Student: The target is an HTH cro/C1-type domain-containing protein from Alicyclobacillaceae: MSDLQKYLEKRLENHEFRKAWEESRLEHEVARQLIQLRMKSGLTQEQLAEKVHTKQSEIARIENGKQNISIDKLKKIAEAMGGTVDIQITSVPECQKQ

The starting antibody Fv is: VH: EVQLVESGGGLVKPGGSLRLSCAASGYTFSNHEIHWVRQAPGKGLEWIGYINPRNGYTHYNEKFKTRFTISVDKAKNSAYLQMNSLRAEDTAVYYCTRQLFPTSVLAYWGQGTLVTVSS VL: DIQMTQSPSSLSASVGDRVTITCRASEDIDDFLAWYQQKPGKVPKLLIYDASILETGVPSRFSGTGSGTDYTLTISSLQPEDVATYFCQQYLEHPYTFGQGTKLEIK

The predicted pose of the binder on its target:
Amino acid sequence: MSDLQKYLEKRLENHEFRKAWEESRLEHEVARQLIQLRMKSGLTQEQLAEKVHTKQSEIARIENGKQNISIDKLKKIAEAMGGTVDIQITSVPECQKQ
Amino acid sequence: EVQLVESGGGLVKPGGSLRLSCAASGYTFSNHEIHWVRQAPGKGLEWIGYINPRNGYTHYNEKFKTRFTISVDKAKNSAYLQMNSLRAEDTAVYYCTRQLFPTSVLAYWGQGTLVTVSS
Amino acid sequence: DIQMTQSPSSLSASVGDRVTITCRASEDIDDFLAWYQQKPGKVPKLLIYDASILETGVPSRFSGTGSGTDYTLTISSLQPEDVATYFCQQYLEHPYTFGQGTKLEIK
């Protein structure tokens, strides 16, 4: 089990964090994928922040799911780590709509 | 089991230099930041800086940047704190610590090594 | 730099008491807050991170709450082995900073 998996499993045991996770699922999934890419790249948060010309604290907030991220910034951050961004937006089947 | 063992502390005169060592074991050394923290006798904790062992990148608390240097020897699974131009206020127990990835929360601590700066 | 201020600086309590220690950051730290325990003559030990996540092996009588600039460490039923100095730490931005400590004693 990777260090990232251990970290996330521990956080999800906390009821308050799990509730926040469920309410902000897209932000946390983006955060998880960015952390995974940073782990593979071997960069620290500060090193990544320098490559994309931002503050280390902004990277920390994004990785914790605390901050909405613009598509432009998401692309820059992923590319700084050798990644790409592909987005799929799909319709919800008619019987599942409110 | 993750273990960190500091060594190299001792008595040094003001203006002198000292190199502290931190031997790490029980994990893949290059995968985790190593941080240095100090505690003056009877005082609180003070963050010095960290190193990324994979590539040698460092970041320092500005207070120490001109006098202290953090380095690694990956072959020995060891980190070092080089301290120059030491002053009496540098008297402290010095700890090496390891992050809880992906954050810089300090989950693992060595036993510390005492540095005393005195005439 | 983000300053961390703990309250109280010291306290005495009886075994079984509920104990609270507070930590205030000079700016919003978004739950990037850890609590450490340092028993007399020992090294600091991580208790809680992300404001509320208990580290492995930490007794469940310890809990963390709070958000923004105001955070609290609670010991629900004080035990003799909880005699220690407690520190909070922010890890949102460099330089990482610690509170001055709260010394907890048993009456």
């Amino acid at each position: 089990m990777s260090d990232l998996q251990k970290y996330l499993e521990k956080r999800l045991e906390n009821h308050e964090f799990r509730k926040a996770w469920e309410e902000s699922r897209l932000e946390h999934e983006v955060a998880r994928q960015l952390i995974q890419l940073r782990m593979k790249s071997g960069l620290t948060q500060e090193q990544l922040a320098e490559k994309v010309h931002t503050k280390q604290s902004e990277i920390a907030r994004i990785e914790n799911g605390k901050q909405n991220i613009s598509i432009d910034k998401l692309k820059k951050i992923a590319e700084a780590m050798g990644g790409t961004v592909d987005i799929q937006i799909t319709s919800v089947p008619e019987c599942q709509k409110q | 089991e993750v273990q960190l063992v500091e060594s190299g502390g001792g008595l040094v005169k003001p203006g002198g230099s000292l190199r502290l060592s931190c031997a790490a074991s029980g994990y893949t050394f290059s995968n985790h930041e190593i941080h240095w923290v100090r505690q003056a006798p009877g005082k609180g904790l003070e963050w010095i800086g960290y190193i990324n062992p994979r590539n040698g990148y460092t970041h320092y608390n500005e207070k120490f940047k001109t006098r202290f240097t953090i380095s690694v020897d990956k072959a020995k699974n060891s980190a070092y704190l080089q301290m120059n131009s030491l002053r009496a206020e540098d008297t402290a127990v010095y700890y090496c610590t390891r992050q809880l990835f992906p954050t810089s929360v300090l989950a693992y601590w060595g036993q510390g090594t005492l540095v005393t700066v005195s005439s | 730099d983000i300053q961390m201020t703990q309250s109280p600086s010291s306290l005495s309590a009886s075994v079984g008491d509920r104990v609270t220690i507070t930590c205030r950051a000079s700016e919003d730290i978004d739950d990037f807050l850890a609590w450490y325990q340092q028993k007399p003559g020992k090294v600091p030990k991580l208790l809680i991170y992300d404001a509320s996540i208990l580290e492995t092996g930490v007794p469940s009588r310890f809990s963390g709450t709070g958000s923004g600039t105001d955070y609290t460490l609670t010991i629900s039923s004080l035990q003799p082995e909880d005699v220690a100095t407690y520190f909070c730490q922010q890890y949102l931005e460099h330089p990482y900073t610690f509170g001055q400590g709260t010394k907890l004693e048993i009456k």

Tutor: Every structure and binding outcome we discuss is a computational prediction, not a measurement.

Student: Numbering sequentially along the heavy chain (HC) and light chain (LC), what does HC R54Q do?

Tutor: Predicted affinity is about the same. HC Arg54 only grazes target residues Met39 through Gly42, and Gln grazes just Ser41 and Gly42, so there seems little to lose. The starting design remains the running best.

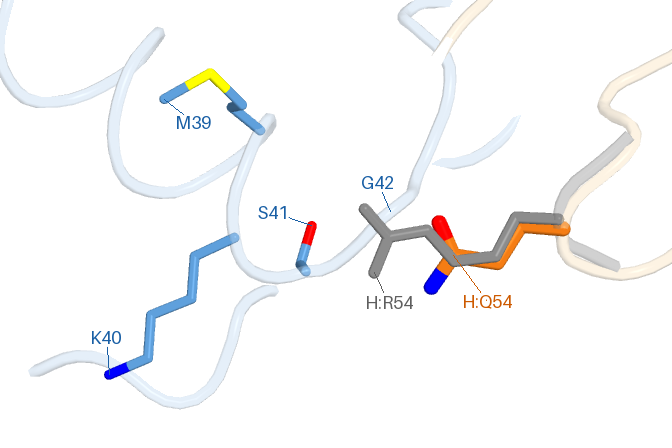
HC R54Q near target Met39 to Gly42, with the old side chain gray, the new one orange and target residues blue. Here and below, any dashes link polar atoms that lie close in one sampled model; the text follows the consensus of the predictions, so the two can differ.

Student: And HC N52Y?

Tutor: It leaves predicted affinity level and is not kept. Asn hydrogen-bonds to the target's Gly42 backbone and Gln47, whereas Tyr lies along the Gly42, Leu43 and Thr44 loop. The extra packing may simply offset the lost bonds.

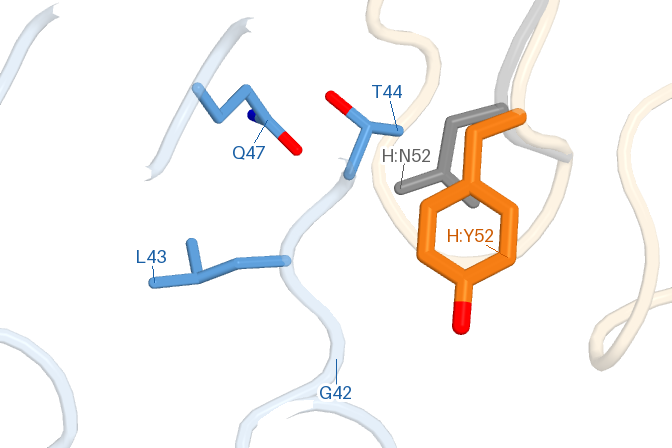
HC N52Y with target Gly42, Leu43, Thr44 and Gln47.

Student: What about HC F101W, in CDR-H3?

Tutor: No real change is expected, so Phe stays. Trp keeps the contacts with target Asp3, Ile35 and Met39 and adds Leu4. However, hydrogen bonds from HC His32 to target Asp3 and from the HC Pro102 backbone to target Arg38 disappear, perhaps cancelling the gain.

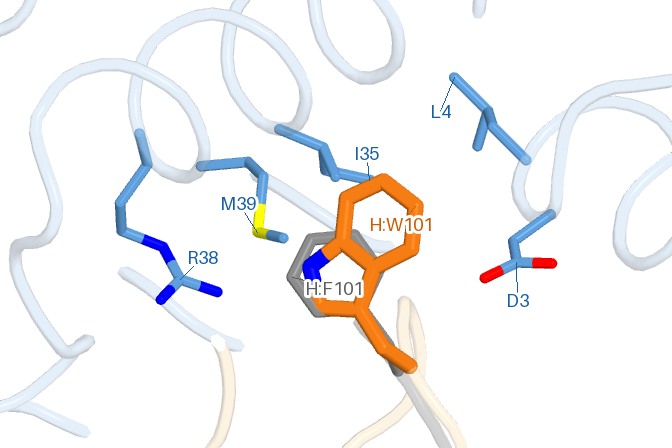
HC F101W with target Asp3, Leu4, Ile35, Arg38 and Met39.

Student: How does LC T56S fare?

Tutor: Predicted affinity holds steady, and Thr stays. Ser turns a glancing contact with target Lys10 into a hydrogen bond, but such bonds often add little when water competes for them.

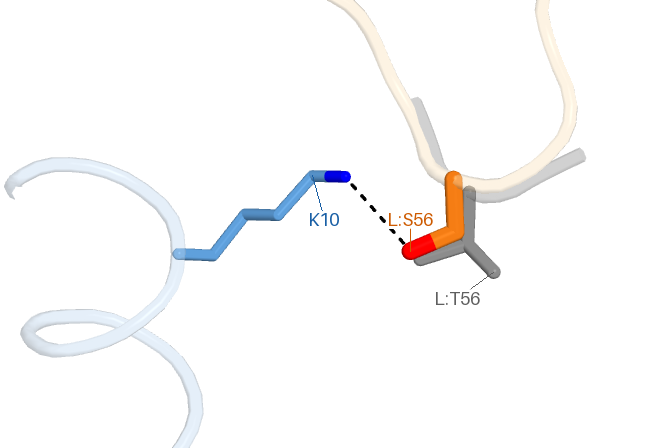
LC T56S beside target Lys10.

Student: What happens with HC T103W?

Tutor: It is expected to be neutral and is dropped. Thr rests against target Tyr7, and Trp also reaches Leu4, Ile35 and Met39. Again the HC Pro102 backbone loses its bond to target Arg38, so extra bulk here may come at a price.

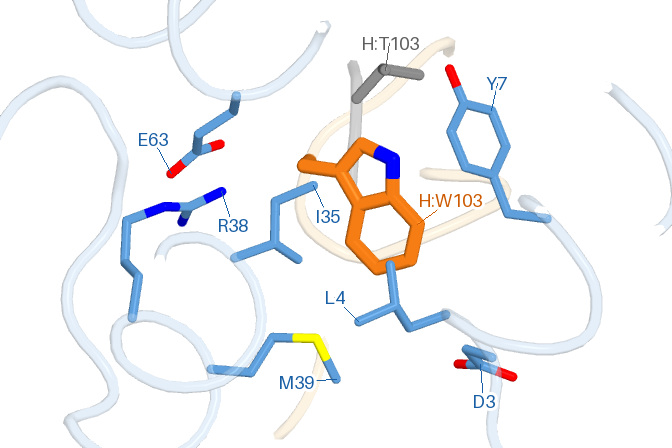
HC T103W with target residues including Leu4, Tyr7, Ile35 and Met39.

Student: And HC N55Q?

Tutor: Predicted affinity scarcely moves, so Asn stays. The longer amide retains the hydrogen bond to target Gln47 and adds one to the Gly42 backbone, without evident benefit.

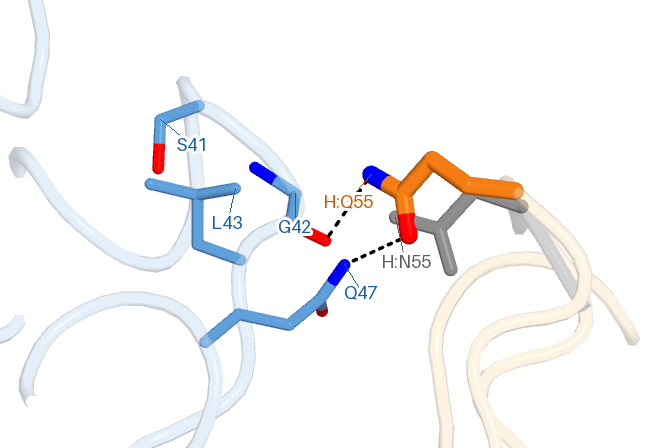
HC N55Q with target Ser41, Gly42, Leu43 and Gln47.

Student: Suppose we combine HC R54T and P102E with LC I53L and L92D?

Tutor: Predicted affinity falls sharply, and the variant is discarded. No reliable binding arrangement emerges, so there are no new contacts to read. HC Pro102 normally nestles against target Tyr7 and Ile35, and LC Leu92 against Ser57 and Arg61. Charging these nonpolar side chains could be costly, but no single substitution can be blamed.

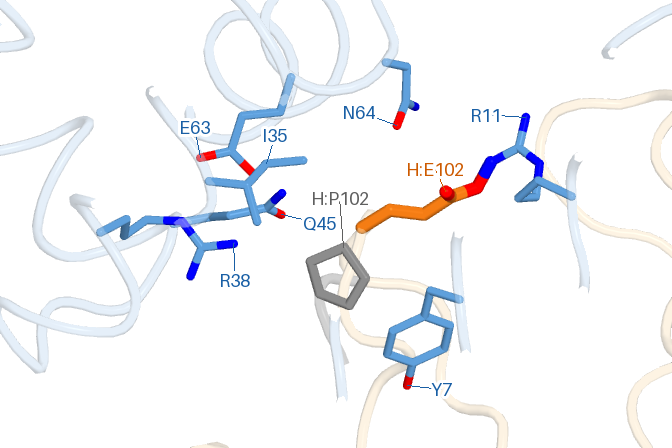
HC P102E with target residues including Tyr7, Ile35 and Arg38.

Student: What about HC Y57R and F101L with LC D31Y and I53T?

Tutor: This set is expected to hurt badly and is rejected. The binder shifts on the target. HC Arg57 retains only Glu50 of the target's Glu46, Gln47 and Glu50 patch, and HC Leu101 loses Asp3 and Ile35. LC Tyr31 cannot form Asp's salt bridge to target Lys66, while LC Thr53 loses Arg11 and Asn14. These losses plausibly add up.

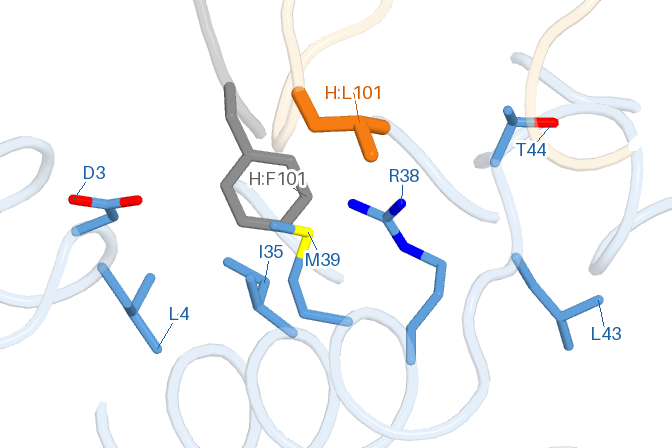
HC F101L with target residues including Asp3, Ile35, Met39 and Thr44.

Student: And LC D28E, D30F, D31L and Y49F together?

Tutor: Predicted affinity is roughly unchanged, so none is adopted. The salt bridges to target Arg61 and Lys66 vanish, LC Glu28 finds no steady partner, and LC residue 49 moves from target Tyr7 to Arg11. The binder settles differently, with HC Glu33 pairing with target Arg38, which may compensate.

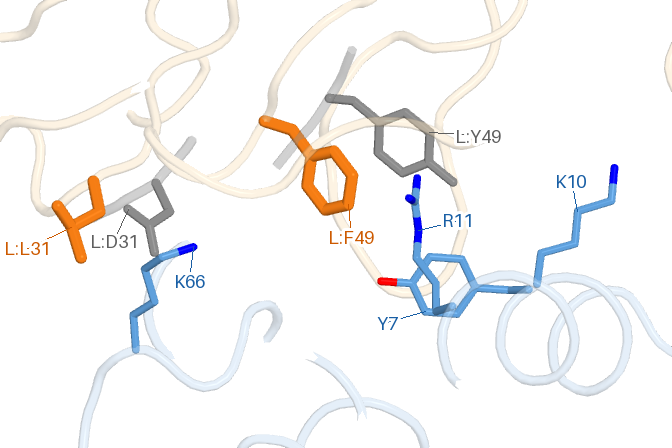
LC Y49F and D31L with target Tyr7, Lys10, Arg11 and Lys66.

Student: What does HC Y57F do?

Tutor: Predicted affinity rises, and this becomes the running best. Without its hydroxyl, the ring loses a hydrogen bond to target Glu50 but still covers Glu46, Gln47 and Glu50. HC Tyr50 and His59 both gain hydrogen bonds to target Glu46, which may explain the improvement.

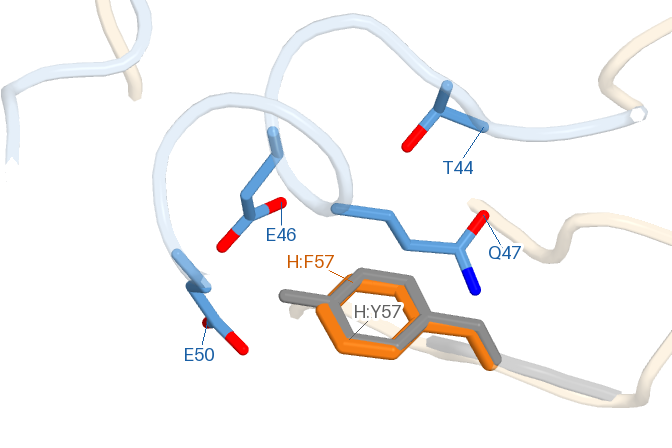
HC Y57F with target Thr44, Glu46, Gln47 and Glu50.

Student: On that background, how about HC F101L with LC D30L, H94P and Y96H?

Tutor: A steep fall in affinity is predicted, and none is kept. The complex cannot be modelled with confidence. The substitutions remove an aromatic ring from target Ile35 and Met39, a charge from beside Arg61, and a side-chain hydrogen bond to Glu46. Proline also lacks a backbone NH. Any of these could contribute.

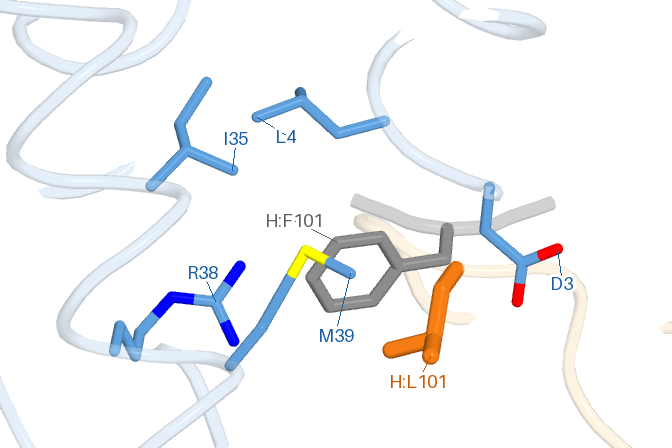
HC F101L with target Asp3, Leu4, Ile35, Arg38 and Met39.

Student: And HC N52Y and F57Y with LC H94T and Y96L?

Tutor: Together they are expected to help, giving a new running best. HC Tyr52 covers the target's Gly42 to Thr44 loop, HC Asn55 picks up the bond to the Gly42 backbone, and the restored HC Tyr57 bonds to Glu50 again. LC Thr94 keeps a hydrogen bond to target Glu46 and binds Gln56 through its backbone, while LC Leu96 makes no lasting contact. Earlier, HC N52Y alone was neutral and Phe beat Tyr at HC 57, so the credit belongs to the combination.

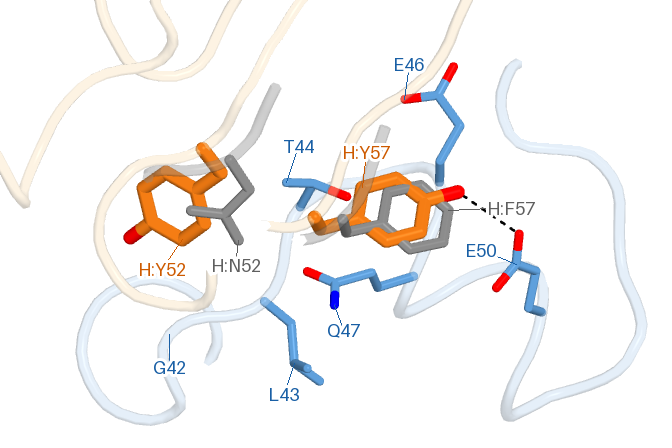
HC F57Y and N52Y with target Gly42 to Thr44, Glu46, Gln47 and Glu50.

Student: What about LC Y49T, in the framework?

Tutor: Predicted affinity stays about level, and Tyr is retained. In this design the ring only skims target Tyr7, Lys10 and Arg11, so Thr's lack of steady contact apparently costs little.

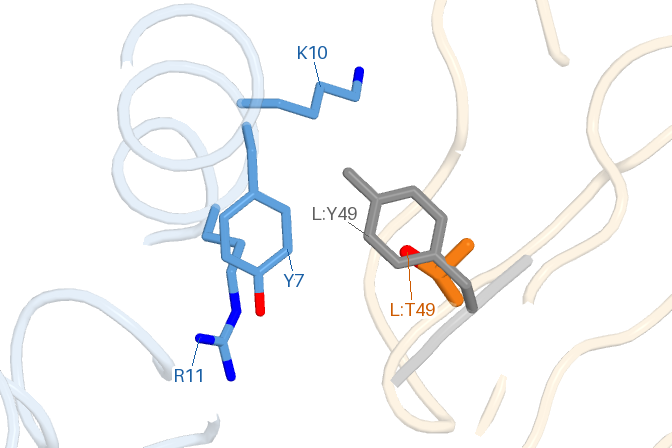
LC Y49T near target Tyr7, Lys10 and Arg11.

Student: And its neighbor, LC D50Y?

Tutor: Predicted affinity falls, so Asp stays. Tyr hydrogen-bonds to target Tyr7 and leans on Tyr7, Arg11 and Asn64, but the salt bridge to Arg11 is gone, and HC Thr103 loses touch with target Tyr7. The charge pair seems worth more than the broader contact.

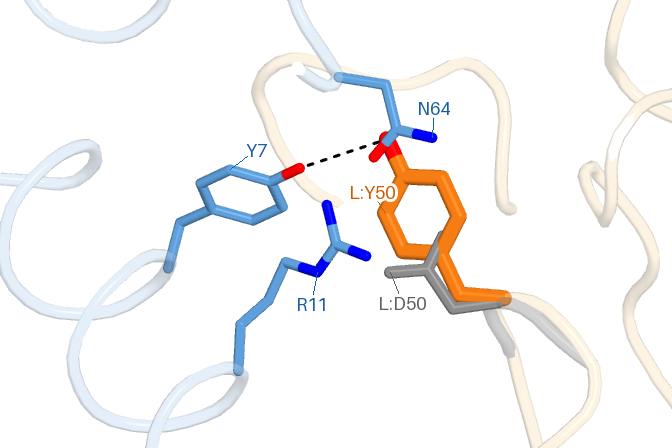
LC D50Y with target Tyr7, Arg11 and Asn64.

Student: Does LC T56S behave differently in this running best?

Tutor: Again no appreciable change is predicted, and it is not adopted. This time Ser, like Thr, merely brushes target Lys10, suggesting that the earlier hydrogen bond is incidental.

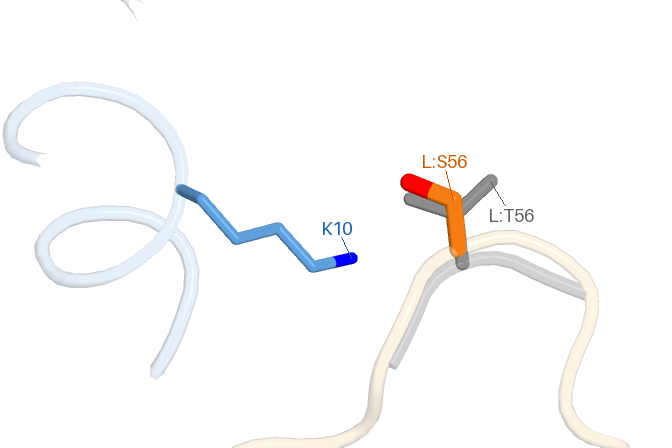
LC T56S beside target Lys10.

Student: How about HC H32L and Y57W with LC Y49L and T56I?

Tutor: The combination is expected to hurt and is set aside. HC Trp57 spreads onto target Thr44, LC Leu49 meets Tyr7, and LC Ile56 meets Lys10. But hydrogen bonds are lost from HC residue 32 to target Asp3, HC residue 57 to Glu50, and the LC Leu54 backbone to Lys10. HC Glu33 also lies near the like-charged target Glu46. The added packing apparently fails to compensate.

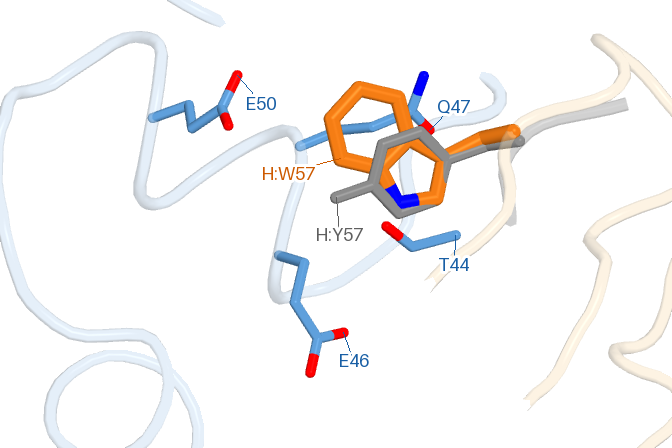
HC Y57W with target Thr44, Glu46, Gln47 and Glu50.

Student: What does HC Y57D do?

Tutor: Predicted affinity drops steeply, so Tyr stays. Asp hydrogen-bonds to target Thr44 and still touches Gln47, but abandons Glu46 and Glu50. HC Tyr50 also loses its bond to target Glu46 and its packing against Thr44. A short, negative side chain probably suits this acidic patch poorly, whereas a neutral ring can cover it.

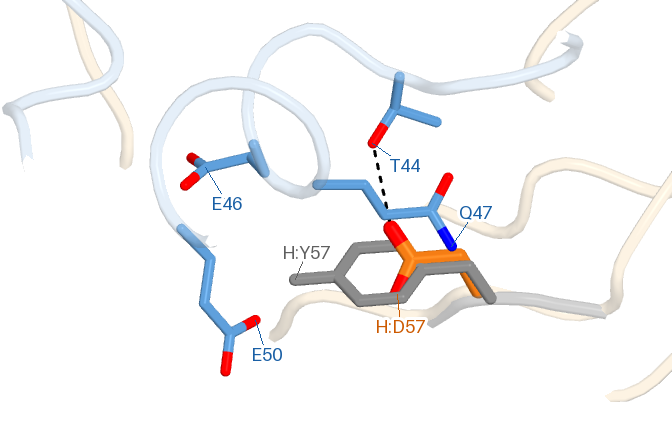
HC Y57D with target Thr44, Glu46, Gln47 and Glu50.

Student: And HC Y50H, Y52T, N55H and F101I together?

Tutor: They are expected to hurt greatly and are not kept. HC His50 loses the hydrogen bond to target Thr44, HC Thr52 hardly reaches the target loop, and HC His55 gives up Gln47 while bonding to the Ser41 backbone. HC Ile101 loses target Leu4 and Ile35. Shrinking several aromatic side chains likely loosens the fit, though their separate effects are unknown.

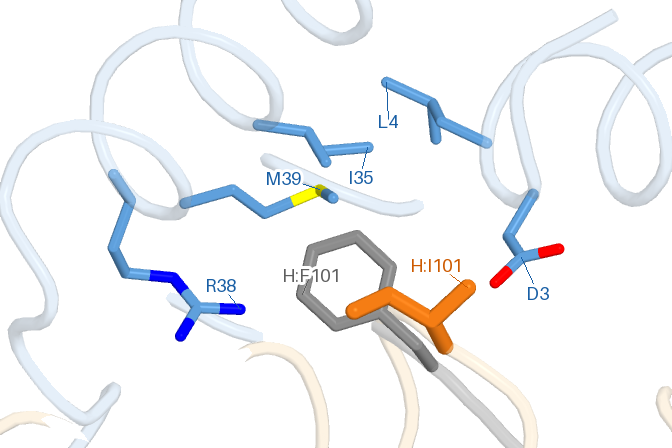
HC F101I with target Asp3, Leu4, Ile35, Arg38 and Met39.

Student: Which design is best overall?

Tutor: The one carrying HC N52Y with LC H94T and Y96L, with HC residue 57 back at its original Tyr. Its predicted affinity is far above the start's, and its interface is modelled with confidence: VH: EVQLVESGGGLVKPGGSLRLSCAASGYTFSNHEIHWVRQAPGKGLEWIGYIYPRNGYTHYNEKFKTRFTISVDKAKNSAYLQMNSLRAEDTAVYYCTRQLFPTSVLAYWGQGTLVTVSS VL: DIQMTQSPSSLSASVGDRVTITCRASEDIDDFLAWYQQKPGKVPKLLIYDASILETGVPSRFSGTGSGTDYTLTISSLQPEDVATYFCQQYLETPLTFGQGTKLEIK

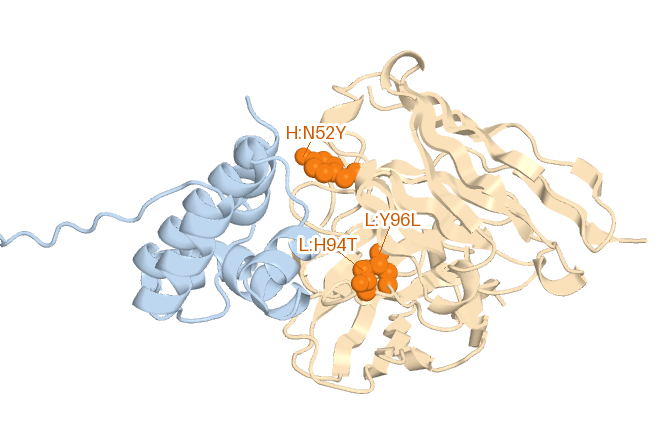
The final complex, with the target pale blue, the binder pale orange and side chains that differ from the start as orange spheres.

Student: So what does this target want from a binder?

Tutor: The predictions favor aromatic rings at HC 50, 52 and 57, covering the target from Gly42 to Glu50. Either Tyr or Phe can serve at HC 57, with polar partners such as HC Tyr50, HC Asn55 and LC Thr94 bonding to target Glu46 and Gln47. HC Phe101 and Pro102 supply nonpolar contact around target Leu4, Tyr7, Ile35 and Met39, where enlarging HC 101 or 103 to Trp brings no predicted gain.

On the light chain, they favor Asp50 opposite target Arg11. LC Phe32 and Leu92 flank target Arg61, and LC Asp30 and Asp31 pair with Arg61 and Lys66, although those salt bridges appear replaceable if the binder shifts.

Avoid Asp at HC 57 and trading the LC Asp50 charge for bulk, and be wary of changing several central contacts at once, especially by shrinking rings. More contact alone does not reliably raise predicted affinity.